# A nanobody against head decoration protein D

The surface this nanobody covers is a helix of mostly small and nonpolar side chains, followed by a proline-containing loop and a short, polar hairpin. It belongs to bacteriophage lambda head decoration protein D, from Martelella. The nanobody meets it with both its framework and its three variable loops, CDR1, CDR2 and CDR3.

Target sequence: MRDVWLKFDNETAALAALATAGIVPVADEAGNSALPTKSRLADGTRFGLSICGQGTGTIYEPTGDMVTGTDETGNTVETEGRAPVPGYHINMRFDGDVPAGLAGFDIAPQTPAERFA

Starting nanobody: EVQLVESGGGVVQPGGSLRLSCAASGFTVSDYLMYWYRQAAGIERELIAAITEGGRIIYVDSVKGRFTISRDNSENTMYLQMNSLRAEDTGLYYCARHLSPEERAKLGGKFYFSWGQGTLVTVSS

A model of the two together, with the target as the first chain:
Amino acid sequence: MRDVWLKFDNETAALAALATAGIVPVADEAGNSALPTKSRLADGTRFGLSICGQGTGTIYEPTGDMVTGTDETGNTVETEGRAPVPGYHINMRFDGDVPAGLAGFDIAPQTPAERFA
Amino acid sequence: EVQLVESGGGVVQPGGSLRLSCAASGFTVSDYLMYWYRQAAGIERELIAAITEGGRIIYVDSVKGRFTISRDNSENTMYLQMNSLRAEDTGLYYCARHLSPEERAKLGGKFYFSWGQGTLVTVSS
């Protein structure tokens, strides 16, 4: 079983790469569509797919800085600074080999530590 | 503002050929990931072929060697050349353009594609 964290320049690049592996949005009669979260490749390999960032493809990481602001009562508050990680991110799990057209996008995640599912 | 119009469908005998056209307005076809889908009665729309903005082409196994996707930037049109047609190729053929996340947000997030209205292909003897 292989878990990968794929990073693309943007959503269009992600969809193009997925399409080379035969993974495309499924559409009903009315045209409502979604990427499959669980399906099979043409060779029978099963996969799971989850778009990171609650479906937005954008994830955030700590900057190492504290951001200072003011709460409703005027008190100073500090929160961990976070910034968007460049790219469009998808977690996938394969019960076989990762398709060659997708393997080059795996960033082998170290931070942020988002997990598949 | 974005519009896709399919044409070229019709009735053809098994073994015959048809060329479908997808005329686009409101965008340039070569700038987008574009698809052909088809819908047979009683099933979901299924992928046939796709062409990326970089010109990479994808076909599903059932049409490889029989169908050819292409684009003509001067006509702002995507094409599907269908040869050696079979009865199972009968259906309503749609072209589609990928919608950006911003475009999808305007539509409530339900649609990855802007679709045309479809063109009917009937393969019968």
């Amino acid at each position: 079983m292989r878990d990968v964290w794929l990073k693309f320049d943007n959503e269009t690049a992600a969809l193009a790469a997925l399409a080379t592996a035969g993974i495309v949005p499924v559409a009903d009669e009315a045209g409502n569509s979604a990427l499959p979260t669980k399906s099979r490749l043409a060779d029978g390999t099963r996969f799971g797919l989850s778009i990171c960032g609650q479906g937005t493809g954008t994830i955030y990481e700590p900057t190492g800085d504290m951001v200072t602001g003011t709460d409703e009562t005027g008190n100073t508050v500090e929160t961990e600074g976070r910034a968007p990680v460049p790219g469009y991110h998808i977690n996938m799990r394969f019960d076989g080999d990762v398709p060659a057209g997708l393997a080059g996008f795996d960033i082998a995640p170290q931070t942020p530590a988002e997990r598949f599912a | 503002e974005v519009q896709l119009v399919e044409s070229g469908g019709g009735v053809v005998q098994p073994g015959g050929s048809l060329r479908l056209s997808c005329a686009a307005s409101g965008f340039t076809v070569s700038d987008y990931l574009m698809y052909w889908y088809r819908q047979a009665a009683g099933i979901e729309r299924e992928l046939i072929a796709a062409i990326t903005e970089g010109g990479r082409i994808i076909y599903v196994d059932s049409v490889k060697g029989r169908f050819t996707i292409s684009r003509d930037n001067s006509e702002n049109t995507m094409y599907l050349q269908m040869n050696s047609l079979r009865a199972e190729d009968t259906g309503l053929y749609y072209c589609a353009r990928h919608l950006s996340p911003e475009e999808r947000a305007k539509l409530g997030g339900k649609f990855y594609f802007s679709w045309g209205q479809g063109t009917l292909v009937t393969v019968s003897s």

All structures and binding outcomes here are predicted, and none has been measured. Each round mutates the nanobody and compares the variant with the parent sequence, the best design up to that point. Target residues are always identified as such, and numbering runs sequentially along each chain, following no antibody scheme.

## Round 1: Glu53Asp + Ser100Thr

As a result of Glu53Asp + Ser100Thr, predicted affinity decreases. Glu53 in CDR2 only grazes target Thr12, as Ser100 in CDR3 does target Glu11, yet the variant has no reliable placement on the target. Such faint contacts do not explain the loss, and neither mutation can be singled out.

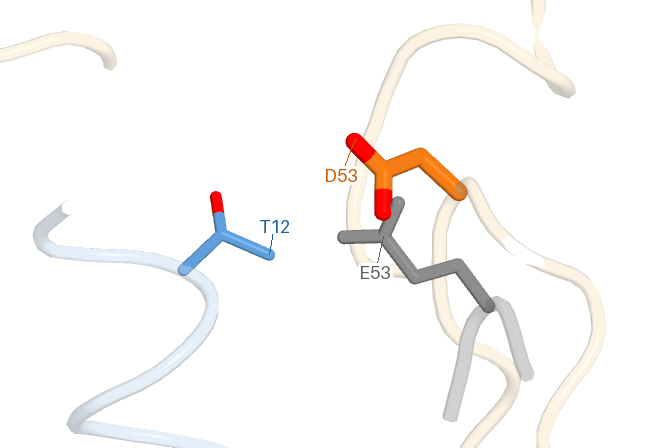
Glu53Asp beside target Thr12, with the old side chain in gray, the new one in orange and the target in blue. Each close-up shows one of several predicted models, with close polar atoms joined by dashes; some don't hold up in repeat predictions, and the text doesn't count them.

## Round 2: Pro101Arg

All told, the Pro101Arg variant is predicted to bind more weakly. Pro101 in CDR3 rests against target Glu11. Arginine might seem a natural partner for that acid, but no dependable complex emerges, which suggests that proline's compact ring or its restraint of the loop is worth more than an added charge.

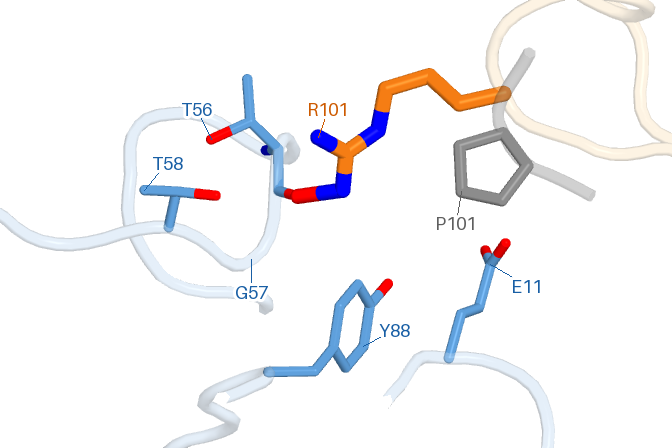
Pro101Arg with target Glu11, Thr56, Gly57, Thr58 and Tyr88.

## Round 3: Phe111Asn

The computed affinity of the Phe111Asn variant improves over the parent sequence. Phe111 in CDR3 lies against target Gly31 and Asn32 in the hairpin. Asparagine stays against target Asn32 and hydrogen-bonds to it and to the backbone of target Ser33, so a small amide probably suits this polar edge better than a phenyl ring.

Elsewhere, Arg45 gains contact with target Gly31 and Phe113 with target Ser33, while Lys110 loses its backbone hydrogen bond to that serine. Phe111Asn is carried forward.

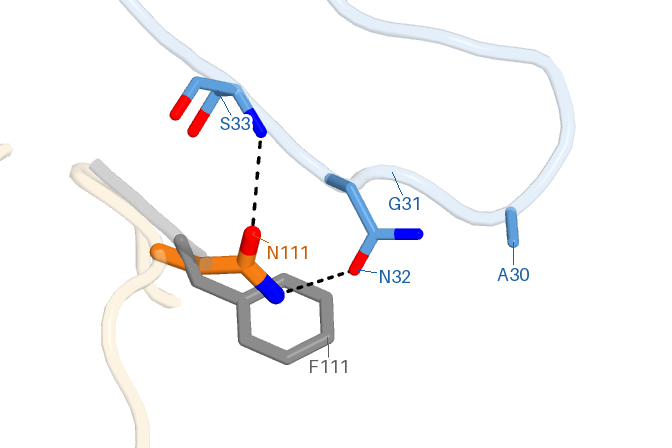
Phe111Asn with target Ala30, Gly31, Asn32 and Ser33.

## Round 4: His98Gln

With His98Gln, predicted binding weakens sharply. His98 in CDR3 sits on the target helix, hydrogen-bonding to its Glu11 and Thr12 and pressing against both and its Leu15. The variant cannot be placed with confidence. Glutamine also donates and accepts hydrogen bonds, but may lack the fixed geometry of the flat imidazole ring.

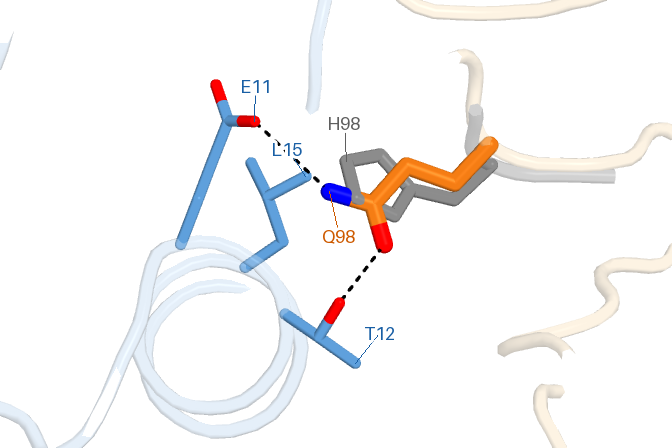
His98Gln with target Glu11, Thr12 and Leu15.

## Round 5: His98Arg

His98Arg appears, in the prediction, to impair binding severely. Histidine's fit against target Glu11, Thr12 and Leu15 gives way to an uncertain pose. Although arginine complements the glutamate's charge, it is probably too long for the space histidine occupies.

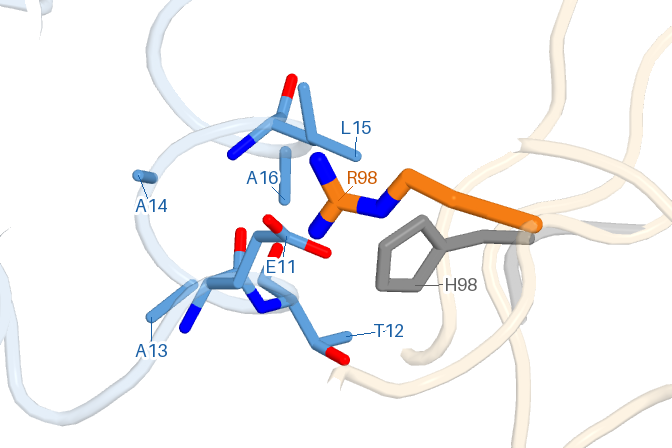
His98Arg, laid onto the parent's pose, with target residues Glu11 through Ala16.

## Round 6: Tyr112Arg

As a result of Tyr112Arg, modelled affinity falls steeply. Tyr112 in CDR3 nestles among target Leu15, Pro25, Ser33, Ala34 and Leu35, and its backbone hydrogen-bonds to the serine. The variant finds no convincing binding mode, plausibly because this largely nonpolar patch offers little compensation for burying a charge.

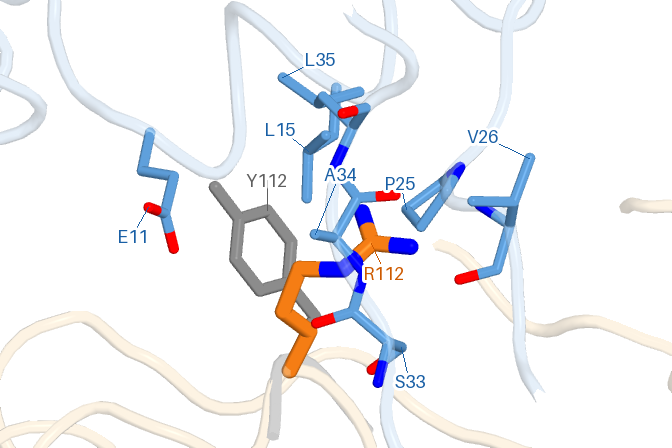
Tyr112Arg, laid onto the parent's pose, with target residues including Leu15, Pro25, Ala34 and Leu35.

## Round 7: Arg56Ser + His98Pro

All told, the Arg56Ser + His98Pro variant is expected to bind far more weakly. In the parent, Arg56 in CDR2 leans on target Thr20, while His98 holds the other end of the helix. No well-defined complex remains. Proline cannot supply histidine's side-chain hydrogen bonds, which fits the earlier losses there, but shortening Arg56 may also contribute.

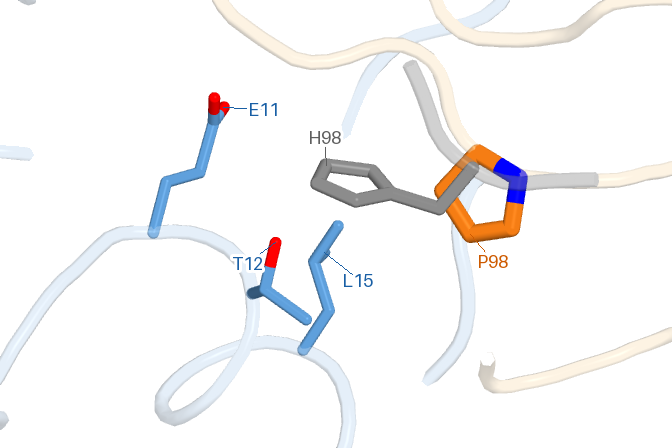
His98Pro with target Glu11, Thr12 and Leu15.

## Round 8: Tyr35Ser + Tyr112Ala

The computed affinity of the Tyr35Ser + Tyr112Ala variant drops far below that of the parent sequence. Tyr35 in CDR1 only brushes target Leu15, Val24 and Pro25, whereas Tyr112 is closely packed. Removing both rings presumably leaves nonpolar surface uncovered, although the variant's position is unresolved and the two effects cannot be separated here.

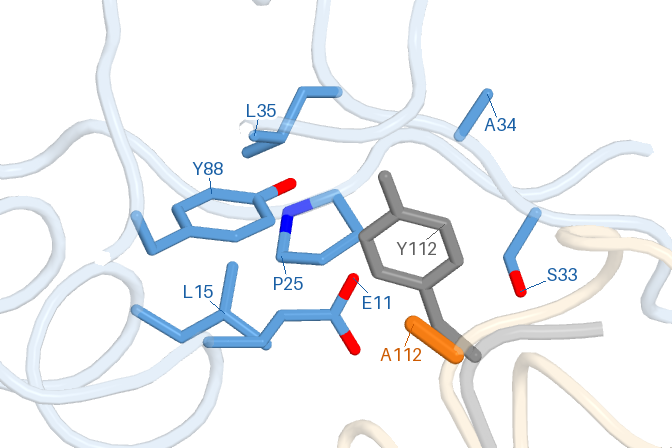
Tyr112Ala, laid onto the parent's pose, with target residues including Leu15, Pro25, Ser33 and Leu35.

## Round 9: Arg104Asn + Asn111Gly

With Arg104Asn + Asn111Gly, modelled binding weakens greatly. Arg104 in CDR3 forms a salt bridge with target Glu11, which a short, neutral asparagine cannot reproduce. Glycine, in turn, lacks the amide that links Asn111 to target Asn32 and Ser33. Either loss could account for the absence of a reliable pose.

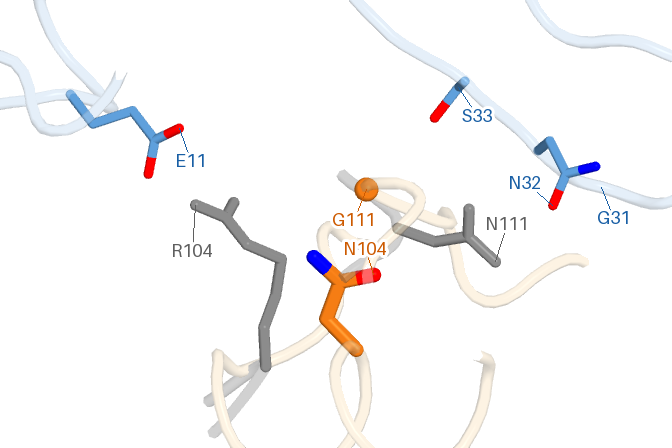
Arg104Asn and Asn111Gly with target Glu11, Gly31, Asn32 and Ser33.

## Round 10: Lys110Arg + Phe113Leu

Lys110Arg + Phe113Leu appears to improve predicted binding greatly. Position 110 in CDR3 barely reaches target Ser33 with either side chain. Leu113 keeps phenylalanine's contacts with target Pro25 and Ser33 and adds a hydrogen bond from its own backbone to the serine. Neighbouring Tyr112 now pairs backbone to backbone with that serine and also touches target Glu11.

The smaller leucine may let the loop settle closer to the target strand, though neither mutation is tested alone. Both join Phe111Asn in the parent sequence.

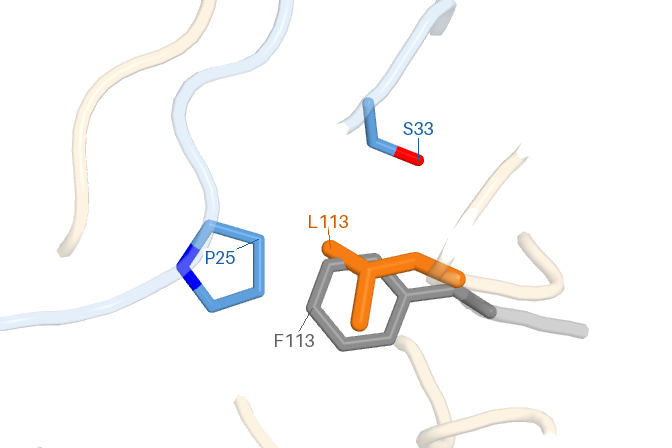
Phe113Leu with target Pro25 and Ser33.

## Round 11: His98Gln + Tyr112Phe

As a result of His98Gln + Tyr112Phe, predicted affinity decreases sharply. Gln98 retains the hydrogen bond to target Thr12 and contact with target Leu15, but lets go of target Glu11. Phe112 preserves tyrosine's backbone hydrogen bonds and most of its packing, exchanging target Ser33 for Leu15.

In the framework, Arg45 loses hydrogen bonds to target Ala27 and Glu29, and Gln39 no longer lies against the latter. New links from Leu33 to target Ala16 and from Asn111 to target Asn32 evidently do not compensate.

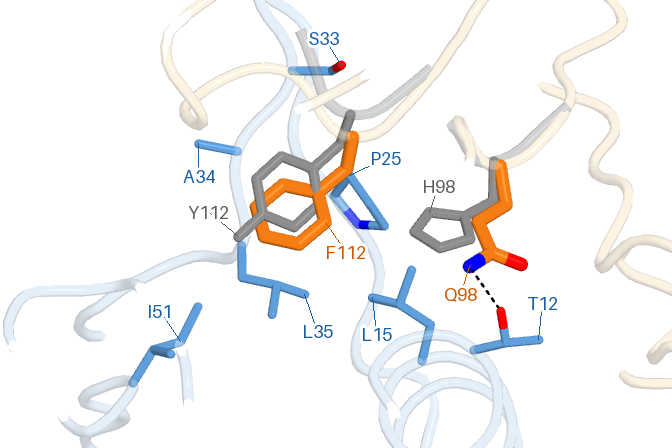
His98Gln and Tyr112Phe with target residues including Thr12, Leu15, Pro25 and Leu35.

## Round 12: His98Gln

All told, His98Gln alone, now in the current parent sequence, is predicted to make binding far weaker. Glutamine again keeps target Thr12 and Leu15 but loses target Glu11. Tyr112 also parts from that glutamate, and Arg56 from target Thr20. A large loss therefore needs no change at position 112, and the weakened hold on target Glu11 is a likely cause.

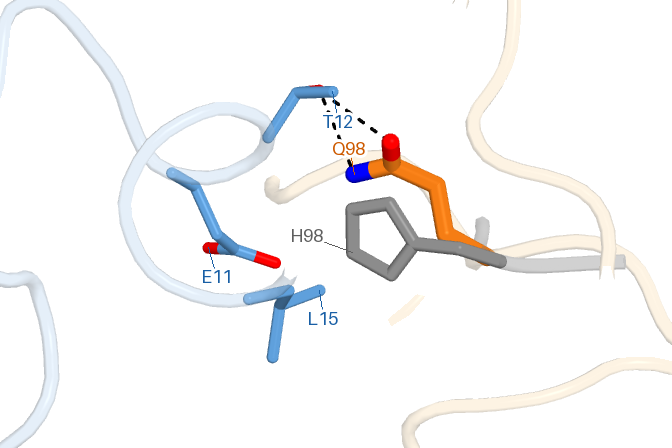
His98Gln beside target Glu11, Thr12 and Leu15.

## Round 13: Arg104Ile

The computed affinity of the Arg104Ile variant declines steeply relative to the parent sequence. Isoleucine has neither the charge nor the reach for the salt bridge to target Glu11, and no trustworthy complex is found. Because this mutation stands alone, it points to the value of that ion pair more directly than round 9 does.

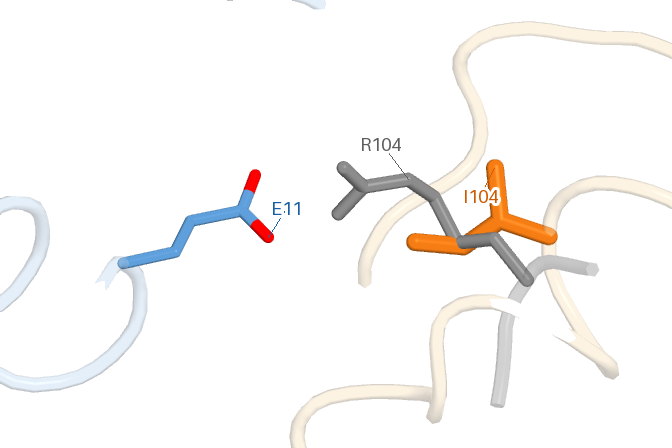
Arg104Ile with target Glu11.

## Round 14: Leu99Gln

With Leu99Gln, predicted binding holds about steady. Although it adjoins His98 in CDR3, position 99 only skims target Glu11 as either leucine or glutamine, so its polarity seems to matter little. The parent sequence keeps leucine.

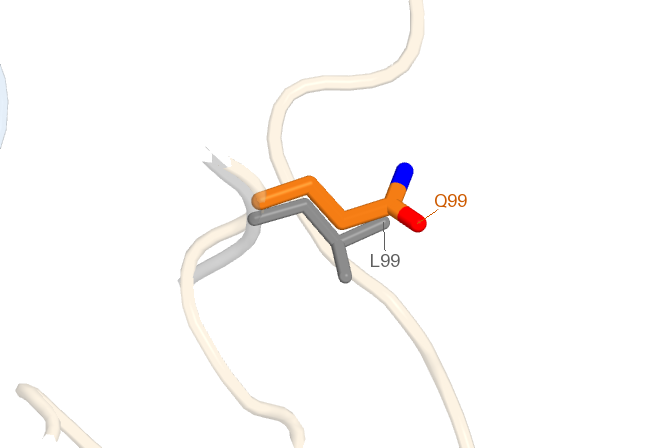
Leu99Gln, with no target residue near enough to be drawn.

## Round 15: Ile58Met + Leu113Asn

Ile58Met + Leu113Asn appears to impair modelled binding severely. Ile58 in CDR2 rests on target Ala19, and Leu113 on target Pro25 and Ser33, while the variant has no clear docking position. A polar amide is probably a poor partner for the proline ring, but exchanging branched isoleucine for flexible methionine could also carry a cost.

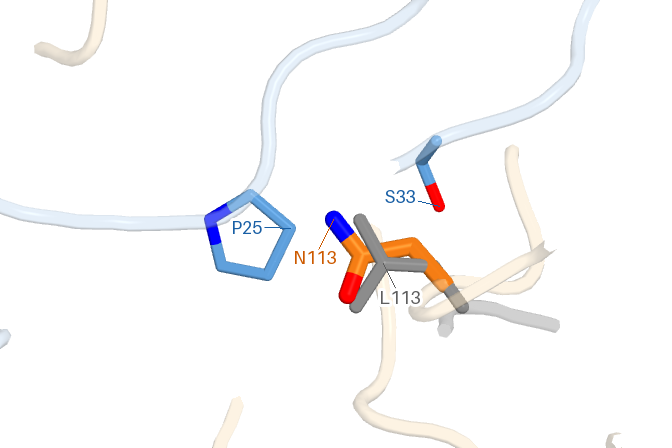
Leu113Asn with target Pro25 and Ser33.

## Round 16: Tyr112Trp

After Tyr112Trp, predicted affinity is about unchanged. Tryptophan keeps the backbone hydrogen bonds to target Ser33 and the packing against target Glu11, Ser33, Ala34 and Leu35. It gives up target Pro25 while reaching target Leu15 and Ile51, apparently an even trade. Tyrosine stays in the parent sequence.

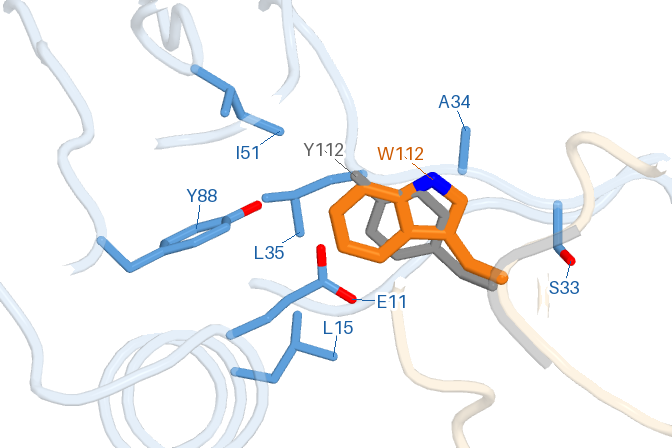
Tyr112Trp with target residues including Leu15, Ala34, Leu35 and Ile51.

## Round 17: Tyr112Ala

All told, the Tyr112Ala variant is expected to bind far more weakly. A methyl group cannot span the surface from target Glu11 to Pro25 and Leu35, and the variant's placement becomes uncertain. Alanine could in principle make the same backbone hydrogen bonds, so the missing ring is the likely explanation.

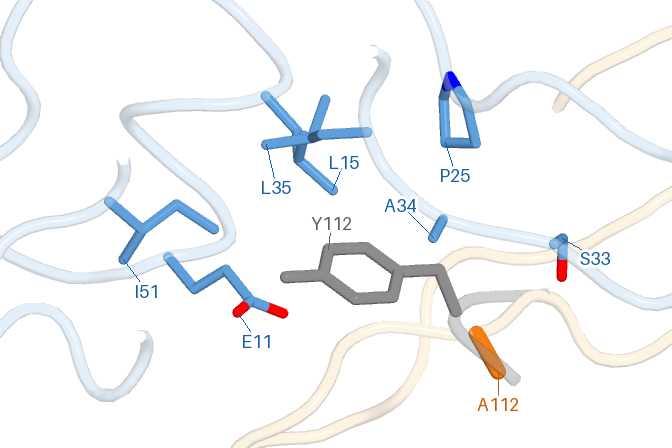
Tyr112Ala, laid onto the parent's pose, with target residues including Glu11, Pro25, Leu35 and Ile51.

## The resulting design

The best design carries Lys110Arg + Phe111Asn + Phe113Leu. It is predicted to bind far better than the starting nanobody, although its interface is modelled with only moderate confidence.

Final sequence: EVQLVESGGGVVQPGGSLRLSCAASGFTVSDYLMYWYRQAAGIERELIAAITEGGRIIYVDSVKGRFTISRDNSENTMYLQMNSLRAEDTGLYYCARHLSPEERAKLGGRNYLSWGQGTLVTVSS

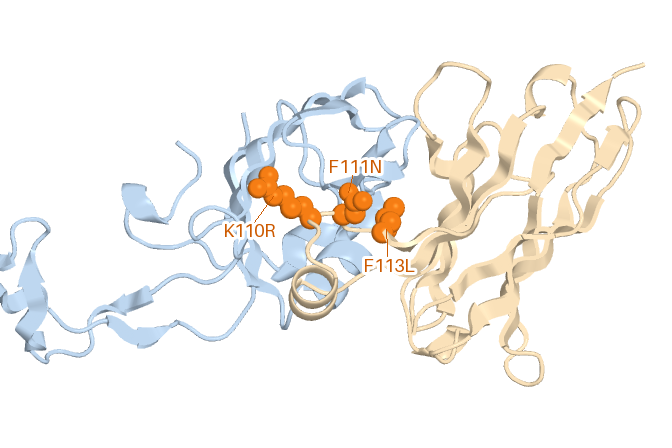
The whole final complex, with the target in pale blue, the nanobody in pale orange and the side chains that differ from the start as orange spheres.

## What this target wants from a binder

At the helix, the predictions favor a close fit around target Glu11: histidine at 98 to hydrogen-bond to it and to target Thr12, arginine at 104 for the salt bridge, and compact proline at 101. Extra positive charge is no substitute, since arginine at either 98 or 101 lowers predicted affinity. Even glutamine is best avoided at 98, although peripheral position 99 accepts it.

Between helix and hairpin, they favor a large aromatic residue at 112, with tyrosine and tryptophan about equal and alanine or arginine far behind. Along the hairpin, they prefer hydrogen-bonding asparagine to phenylalanine at 111. Leucine is favored at 113, where the backbone meets target Ser33, though the evidence against phenylalanine and asparagine there comes only from paired mutations.

The framework completes the modelled interface, with Tyr37, Gln39, Arg45 and Trp115 hydrogen-bonding to the target backbone from Pro25 to Gly31, and Leu47 covering target Val24. These positions are never varied, so their preferences remain unknown. Overall, the predictions favor preserving the contacts around target Glu11 and the aromatic anchor at 112 while adjusting the CDR3 residues on either side of that anchor.